The target is a Rieske domain-containing protein: MGSAYRRVKIFNSQSAMEQVFVEKAIRVLRVGEQKVCLAKTKGEFFAFEALCPHQKQPLSEGSLNAFEEIICPLHFYRFNLKTGQEANRLCQDLKTFPLEIEADGVYVRVY

The starting antibody Fv, numbered sequentially along each chain: VH: QITLKESGPTLVKPTQTLTLTCTFSGFSISDSKTGASWIRQPPGKALEWLALILYKDVTHNNPSLKSRLTVTKDTSKNQVVLTMTNMDPVDTATYYCARLYGPPYLDYWGQGTLVTVSS VL: DIQMTQSPSSLSTSVGDRVTITCRASQGISYEVAWYQQKPGKAPKLLIYEASSLQSGVASRFSGSGSGTDFTFTISSLQPEDVATYFCQQFKTLSTTFGQGTKLEIK

This is the structural model for those sequences.
Amino acid sequence: MGSAYRRVKIFNSQSAMEQVFVEKAIRVLRVGEQKVCLAKTKGEFFAFEALCPHQKQPLSEGSLNAFEEIICPLHFYRFNLKTGQEANRLCQDLKTFPLEIEADGVYVRVY
Amino acid sequence: QITLKESGPTLVKPTQTLTLTCTFSGFSISDSKTGASWIRQPPGKALEWLALILYKDVTHNNPSLKSRLTVTKDTSKNQVVLTMTNMDPVDTATYYCARLYGPPYLDYWGQGTLVTVSS
Amino acid sequence: DIQMTQSPSSLSTSVGDRVTITCRASQGISYEVAWYQQKPGKAPKLLIYEASSLQSGVASRFSGSGSGTDFTFTISSLQPEDVATYFCQQFKTLSTTFGQGTKLEIK
């Protein structure tokens, strides 16, 4: 049996989400009982776990580079936003969450 | 306007400890995306990276000089301090501090200070 | 430790000429290269970051390209004020290293 997931509406529309994000913005959202980072880069949105896998540094305090990576400010681990993989393979992968943009809202799948 | 300025002694005798201070203006070194780096350049030679200090005082020193280098920061004074022990004439160089912001390339540099090590 | 080998070590050319400087990394560094200009007696200035991105306020005649191990810095049309030494830097690791530099002069 596959892992259970929850599909949670985080915005009432794509335009509502667009209104609160500038390029390279990172925000923390409460999604059920967990916190999820939502980031915008190159006009696309990415959802991922809020704490760095290495030492649980809040990733909302980090930065985004031109190559769709979230950079943890503590030890400069860089995680690909599409795959979760750390650039130098020095720690475990970052958990990423699918975003689903639909006519009635924006949803995230959390596991 | 973002500026960095190195200060400290310009003449040091062999075996002494060098202490250099970098003072930052126009931004806060307490910002989570801000780090500071020390780089030196012997006269007429290439740049050599010395040390890096990141958010929450995480540091990384050049392995070839590791035991000689200490870098700290004082966020209340918006300063970073480099300490380098057991100075030798070969350490004569211009010492720069530089900023990183987000990714670790160096977007602002101080003007540098020449440190001469001789008796 | 990742070594950056820069070539040529010096270059003398004419105003208006295209200038090409290369850096080779001793191992793959993806796109994590920056290029700096250092005029005589001055601190280095960032020109290009992340292999090909132009720093704000830098003239469009400067460009960079490459990925992996081989990186190129180009001045499309050399100007008199471009006399300087140029350095590459890898920042794939926190133990960052610089190339040995290329001294650029005008004939």

All structures and binding effects described here come from computational prediction rather than measurement.

## Step 1: H:P103S

For the H:P103S variant, predicted affinity rises sharply over the starting design. H: and L: mark the binder's heavy and light chains; target residues have no prefix. In CDR-H3, the proline rests against N65 and I71, whereas serine only grazes I71 and F76, and L:E50 loses its hydrogen bond to the A66 backbone. These sparser contacts do not explain the gain; perhaps removing proline's rigid ring lets the loop settle better. The mutation is carried forward.

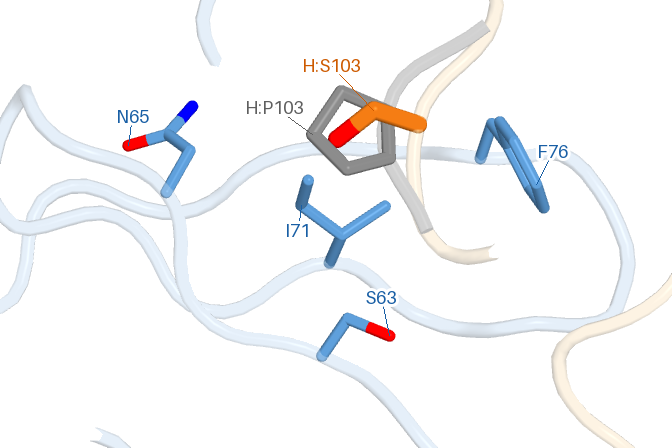
H:P103S, with the old side chain in gray, the new one in orange, and target residues S63, N65, I71 and F76 in blue. Throughout, dashed lines are the polar contacts of just the one model drawn; a bond that most other predictions lack is treated as absent in the text.

## Step 2: H:G102H

With H:G102H, the binder is predicted to be about level with the best design so far. This CDR-H3 glycine brushes S63, I71 and F76, while histidine sits against S63. Elsewhere, L:Y31 gains packing with E69 and a hydrogen bond to R78, and L:E32 packs against R78. The added contacts bring no clear benefit, so glycine stays.

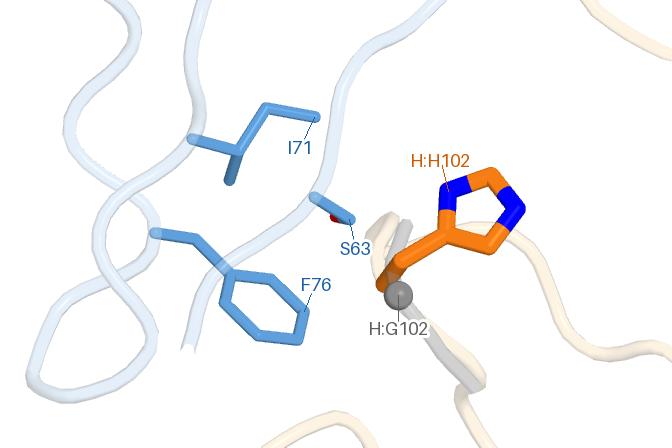
H:G102H beside target residues S63, I71 and F76.

## Step 3: H:S103T

Should the binder carry H:S103T, its affinity is expected to hold roughly steady. Threonine keeps serine's hydroxyl and adds a methyl group. It reaches N65 as well as I71 and F76, but only lightly, which may be why little changes. Serine is retained.

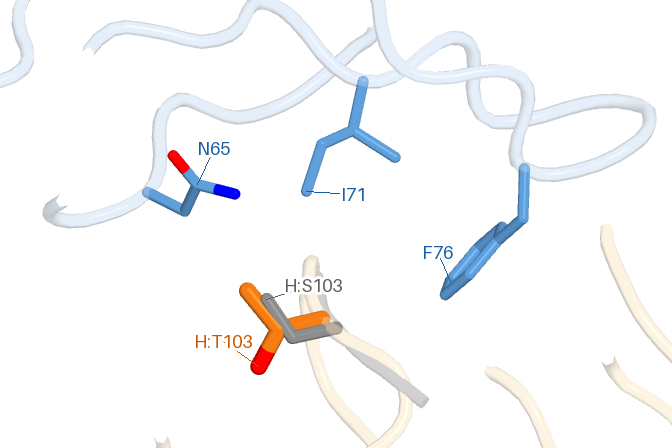
H:S103T with target residues N65, I71 and F76.

## Step 4: L:K92S

In this binder, L:K92S reduces predicted binding. The CDR-L3 lysine hydrogen-bonds to R78 and N88 through its backbone, and to N88 through its side chain. Serine keeps only the backbone bond to N88, and H:V58 loses contact with H75. Removing a positive charge near R78 ought to ease repulsion, and L:Y31 and L:E32 do gain contacts with that arginine, but the losses apparently weigh more. Lysine stays.

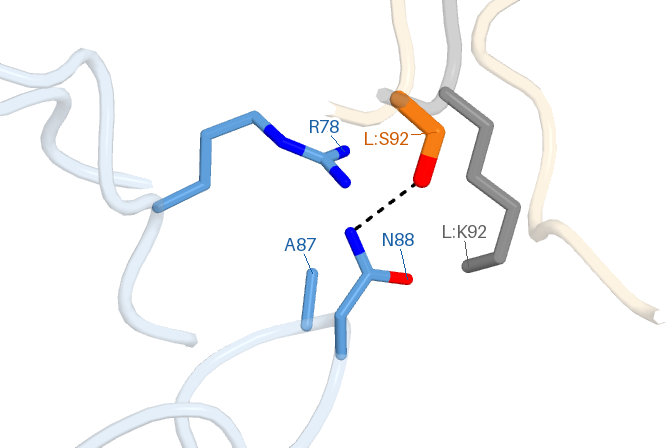
L:K92S near target residues R78, A87 and N88.

## Step 5: H:L54I

For the H:L54I variant, computed affinity falls far below that of the best design so far. Leucine in CDR-H2 lies against H75 and F76; isoleucine reaches only F76. Although L:E32 gains packing with R78, L:K92 loses its backbone bonds to R78 and N88. Isoleucine is the same size as leucine but branches closer to the backbone, which suggests that shape matters here. Leucine is kept.

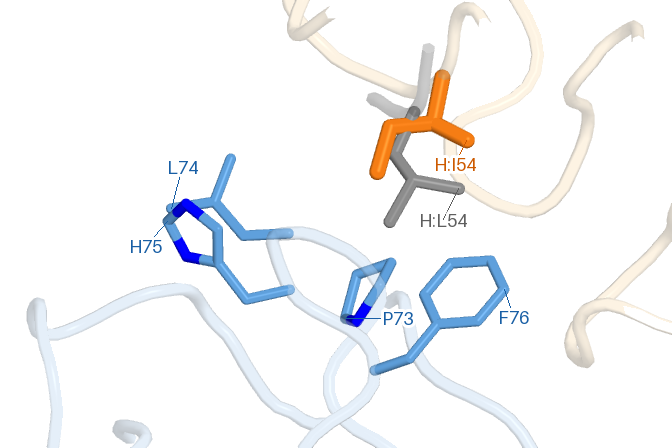
H:L54I alongside target residues P73, L74, H75 and F76.

## Step 6: L:E50L

L:E50L makes a poorer predicted binder than the best design so far. Both glutamate and leucine lean on F67 from CDR-L2, so the contacts leave the drop unexplained. A hydrophobic side chain seems a natural partner for phenylalanine, but glutamate's charge or its ease in water may count for more. The mutation is dropped.

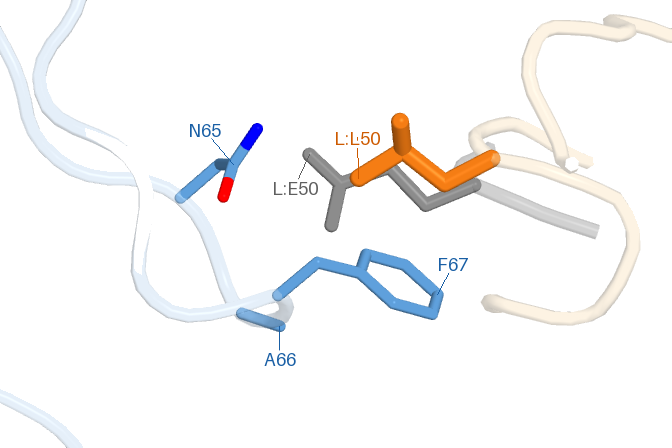
L:E50L with target residues N65, A66 and F67.

## Step 7: H:L54G

Should the binder carry H:L54G, its affinity is expected to fall steeply. The variant cannot be placed reliably on the target, so its contacts are unknown. Glycine removes the side chain that covers H75 and F76 and makes the backbone more flexible, and either change could be costly. Leucine again stays.

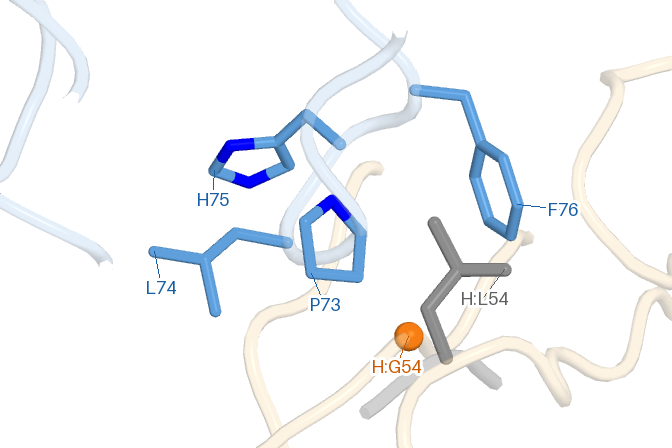
H:L54G with target residues P73, L74, H75 and F76.

## Step 8: L:E32L

In this binder, L:E32L greatly weakens modelled binding. The CDR-L1 glutamate forms a salt bridge with R78. Leucine can lie against the arginine but cannot pair with its positive charge, so the missing bridge is the likely cause. Glutamate is retained.

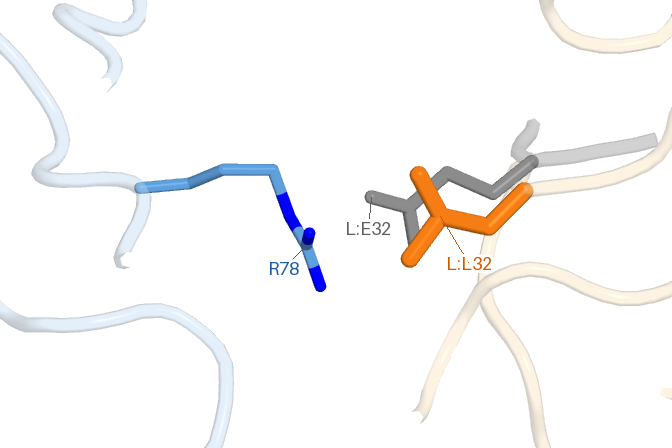
L:E32L next to target residue R78.

## Step 9: H:G102Y

For the H:G102Y variant, predicted affinity drops sharply. Tyrosine trades glycine's light touches on S63, I71 and F76 for packing against S63, and H:S32 no longer packs against E61. Histidine meets S63 too without a penalty, so that contact cannot account for the difference. The larger tyrosine ring may simply be harder to accommodate. Glycine remains.

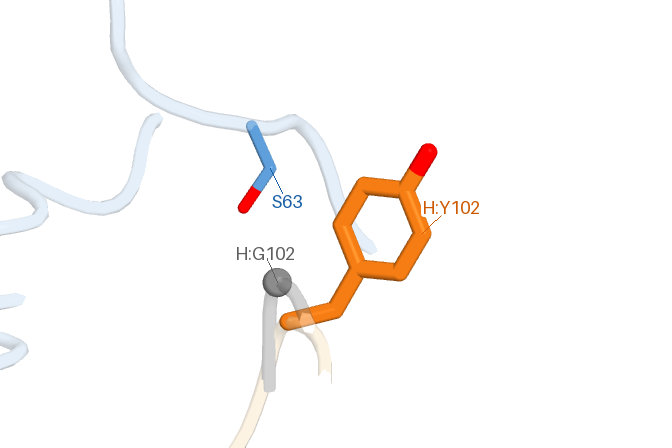
H:G102Y beside target residue S63.

## Step 10: H:Y55Q

With H:Y55Q, the binder is predicted to be far poorer than the best design so far. This CDR-H2 tyrosine nestles among Q57, E61, P73 and L74 and hydrogen-bonds to E61. Glutamine offers only a hydrogen bond to Q57, while L:E50 regains its bond to the A66 backbone. Those bonds seem a poor substitute for a broad ring with a polar tip, and tyrosine is kept.

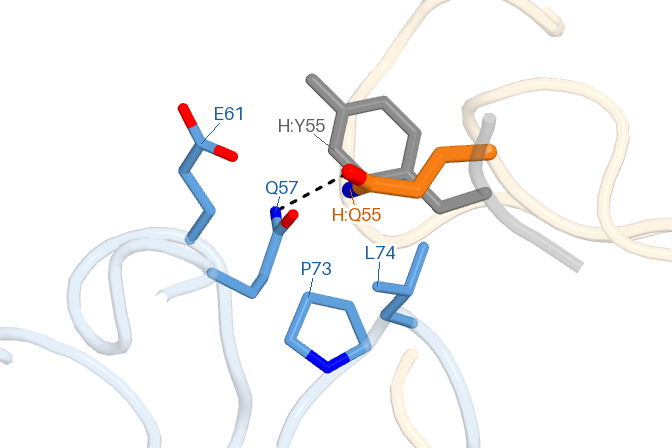
H:Y55Q among target residues Q57, E61, P73 and L74.

## Step 11: H:S103M

Should the binder carry H:S103M, its affinity is expected to rise. Where serine skims I71 and F76, methionine packs against I71 and R78. Its long, flexible, nonpolar side chain plausibly suits both the isoleucine and the arginine's hydrocarbon stem. The light chain may contribute too: L:Y31 gains packing with E69 and a hydrogen bond to R78, and L:E32 packs against R78, though the same gains bring no benefit in step 2. This becomes the best design so far.

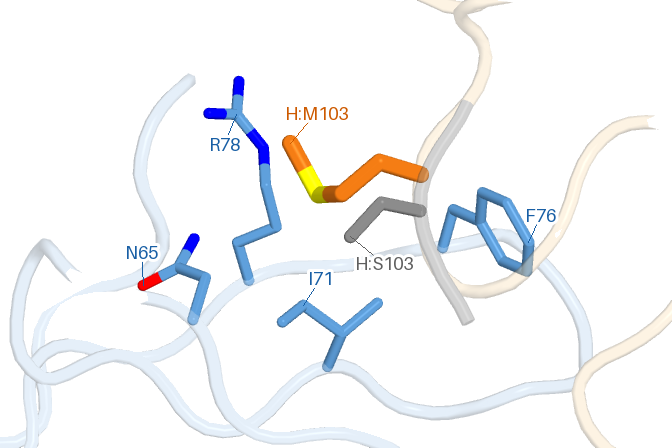
H:S103M with target residues N65, I71, F76 and R78.

## Step 12: H:M103W

In this binder, H:M103W lowers predicted binding. Tryptophan keeps methionine's contacts with I71 and R78 and adds F76, but L:Y31 loses its packing with E69. The rigid double ring may crowd a space to which methionine can adapt. Methionine stays.

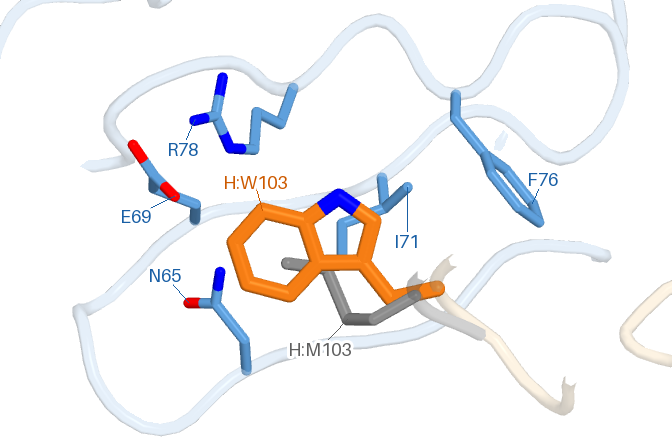
H:M103W amid target residues N65, E69, I71, F76 and R78.

## Step 13: L:E32M

For the L:E32M variant, computed affinity falls steeply. Methionine preserves the packing against R78 but gives up the salt bridge, and H:L54 loses contact with H75. As with leucine at this position, touching the arginine appears insufficient without an opposite charge. The mutation is set aside.

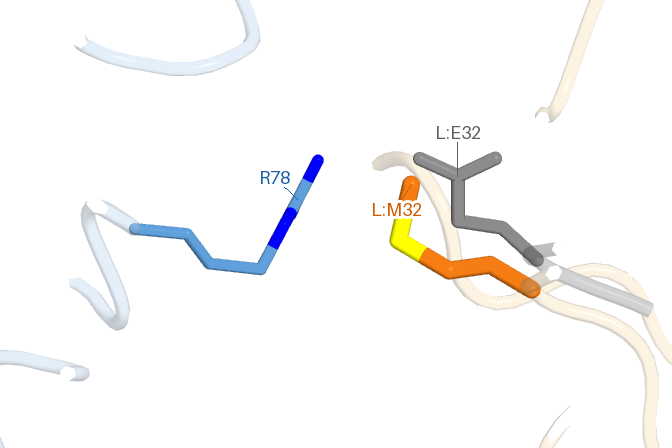
L:E32M next to target residue R78.

## Step 14: L:E50W

L:E50W makes a much poorer predicted binder than the best design so far. Tryptophan extends beyond glutamate's partner F67 to N65 and R78. Meanwhile, L:Y31 loses its hydrogen bond to N65 and its packing with E69, and H:L54 slips off H75. The bulky ring may make its contacts at the expense of better ones. Glutamate remains.

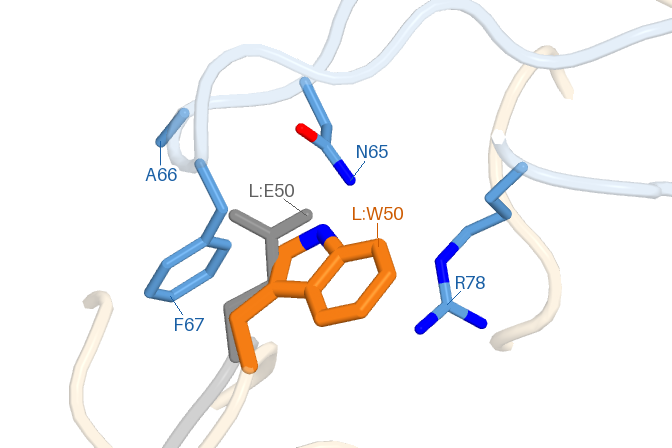
L:E50W with target residues N65, A66, F67 and R78.

## Step 15: H:L106I

Should the binder carry H:L106I, its affinity is expected to increase. Neither leucine nor isoleucine makes lasting contact with the target from this CDR-H3 position. However, H:L54 and H:Y55 gain packing with L74, and H:M103 with N65. The effect is presumably indirect, with the differently branched side chain adjusting how the binding loops sit. The mutation joins H:M103 in the best design so far.

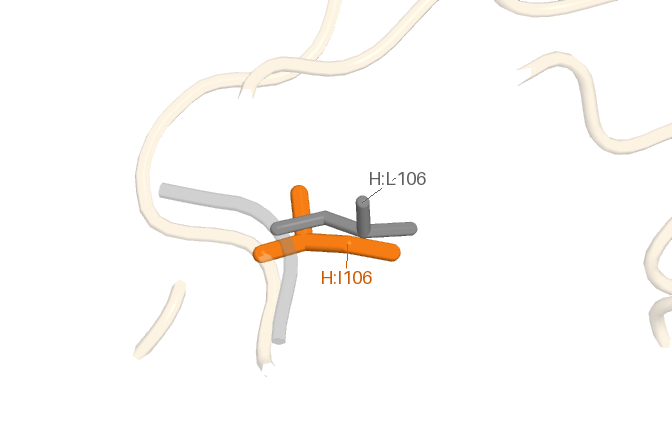
H:L106I, with no target residue close enough to be drawn.

## Step 16: L:Y31R

In this binder, L:Y31R sharply reduces modelled binding. The CDR-L1 tyrosine hydrogen-bonds to N65, E69 and R78 and packs against F67 and E69. Arginine might seem a match for the acidic E69, yet it keeps only the F67 contact. L:E32 now sits near the like charge of E69, and packing is lost between H:S32 and E61, H:K33 and G62, and H:M103 and R78. Tyrosine, which may help position the whole interface, stays.

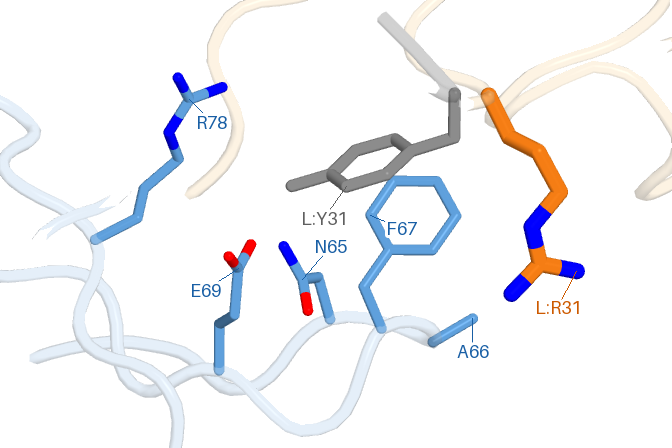
L:Y31R among target residues N65, A66, F67, E69 and R78.

## Step 17: L:Y31K

For the L:Y31K variant, predicted affinity falls far below that of the best design so far. Lysine likewise retains only F67 and leaves L:E32 close to E69. H:S32, H:K33 and H:L54 lose packing with E61, G62 and L74, respectively. A flexible, positive side chain seems unable to reproduce tyrosine's hydrogen bonds and may be repelled by R78. Tyrosine is retained.

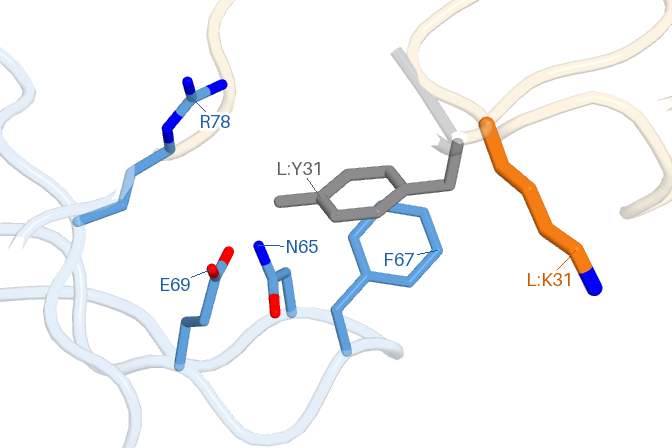
L:Y31K with target residues N65, F67, E69 and R78.

## Step 18: L:E50Y

With L:E50Y, the binder is predicted to be poorer than the best design so far. Tyrosine keeps the F67 contact and adds packing and a hydrogen bond with N65. Against that, L:E32 comes near E69, and packing is lost between H:S32 and E61, H:K33 and G62, and H:M103 and I71. Leucine, tryptophan and tyrosine all remove a negative charge here, a possible shared cost even though no salt bridge is seen. Glutamate stays.

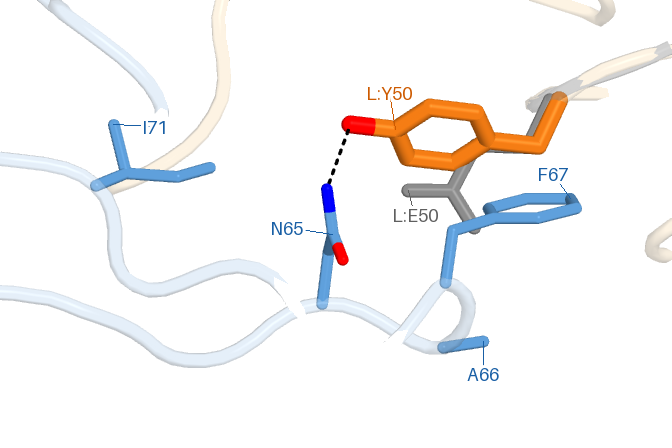
L:E50Y near target residues N65, A66, F67 and I71.

## The final design

The best design overall comes from step 15. It differs from the start by H:P103M and H:L106I and is predicted to bind far better, with a confidently modelled interface.

Its sequence: VH: QITLKESGPTLVKPTQTLTLTCTFSGFSISDSKTGASWIRQPPGKALEWLALILYKDVTHNNPSLKSRLTVTKDTSKNQVVLTMTNMDPVDTATYYCARLYGMPYIDYWGQGTLVTVSS VL: DIQMTQSPSSLSTSVGDRVTITCRASQGISYEVAWYQQKPGKAPKLLIYEASSLQSGVASRFSGSGSGTDFTFTISSLQPEDVATYFCQQFKTLSTTFGQGTKLEIK

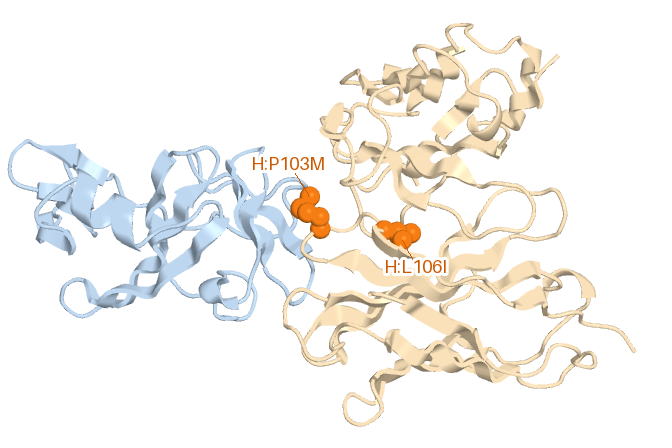
The whole final complex, with the target in pale blue, the binder in pale orange, and the changed side chains H:M103 and H:I106 as orange spheres.

## What this target wants

Along the target's stretch from P73 to F76, the predictions favor well-fitted hydrophobic and aromatic side chains. H:L54 covers L74, H75 and F76, and both isoleucine and glycine fare far worse there. H:Y55 combines ring packing with a hydrogen bond to E61, a role glutamine does not fill. H:L100, H:P104 and L:L94 also surround F76, although no step tests them.

Around R78, the predictions favor specific polar partners: an acid at L:E32 for the salt bridge, tyrosine at L:Y31 to link N65, E69 and R78, and lysine over serine at L:K92, beside N88. In CDR-H3, flexible, nonpolar H:M103 does best against I71 and R78, ahead of small polar residues, tryptophan and proline, while H:I106 appears to help indirectly.

The predictions argue against neutralizing L:E32, putting a positive charge in place of L:Y31, replacing H:G102 with tyrosine, or swapping L:E50 for a hydrophobic or aromatic residue. Extra contacts from a larger side chain do not reliably raise predicted affinity; the favored designs fill the space by I71 while preserving the salt bridge and hydrogen bonds around it.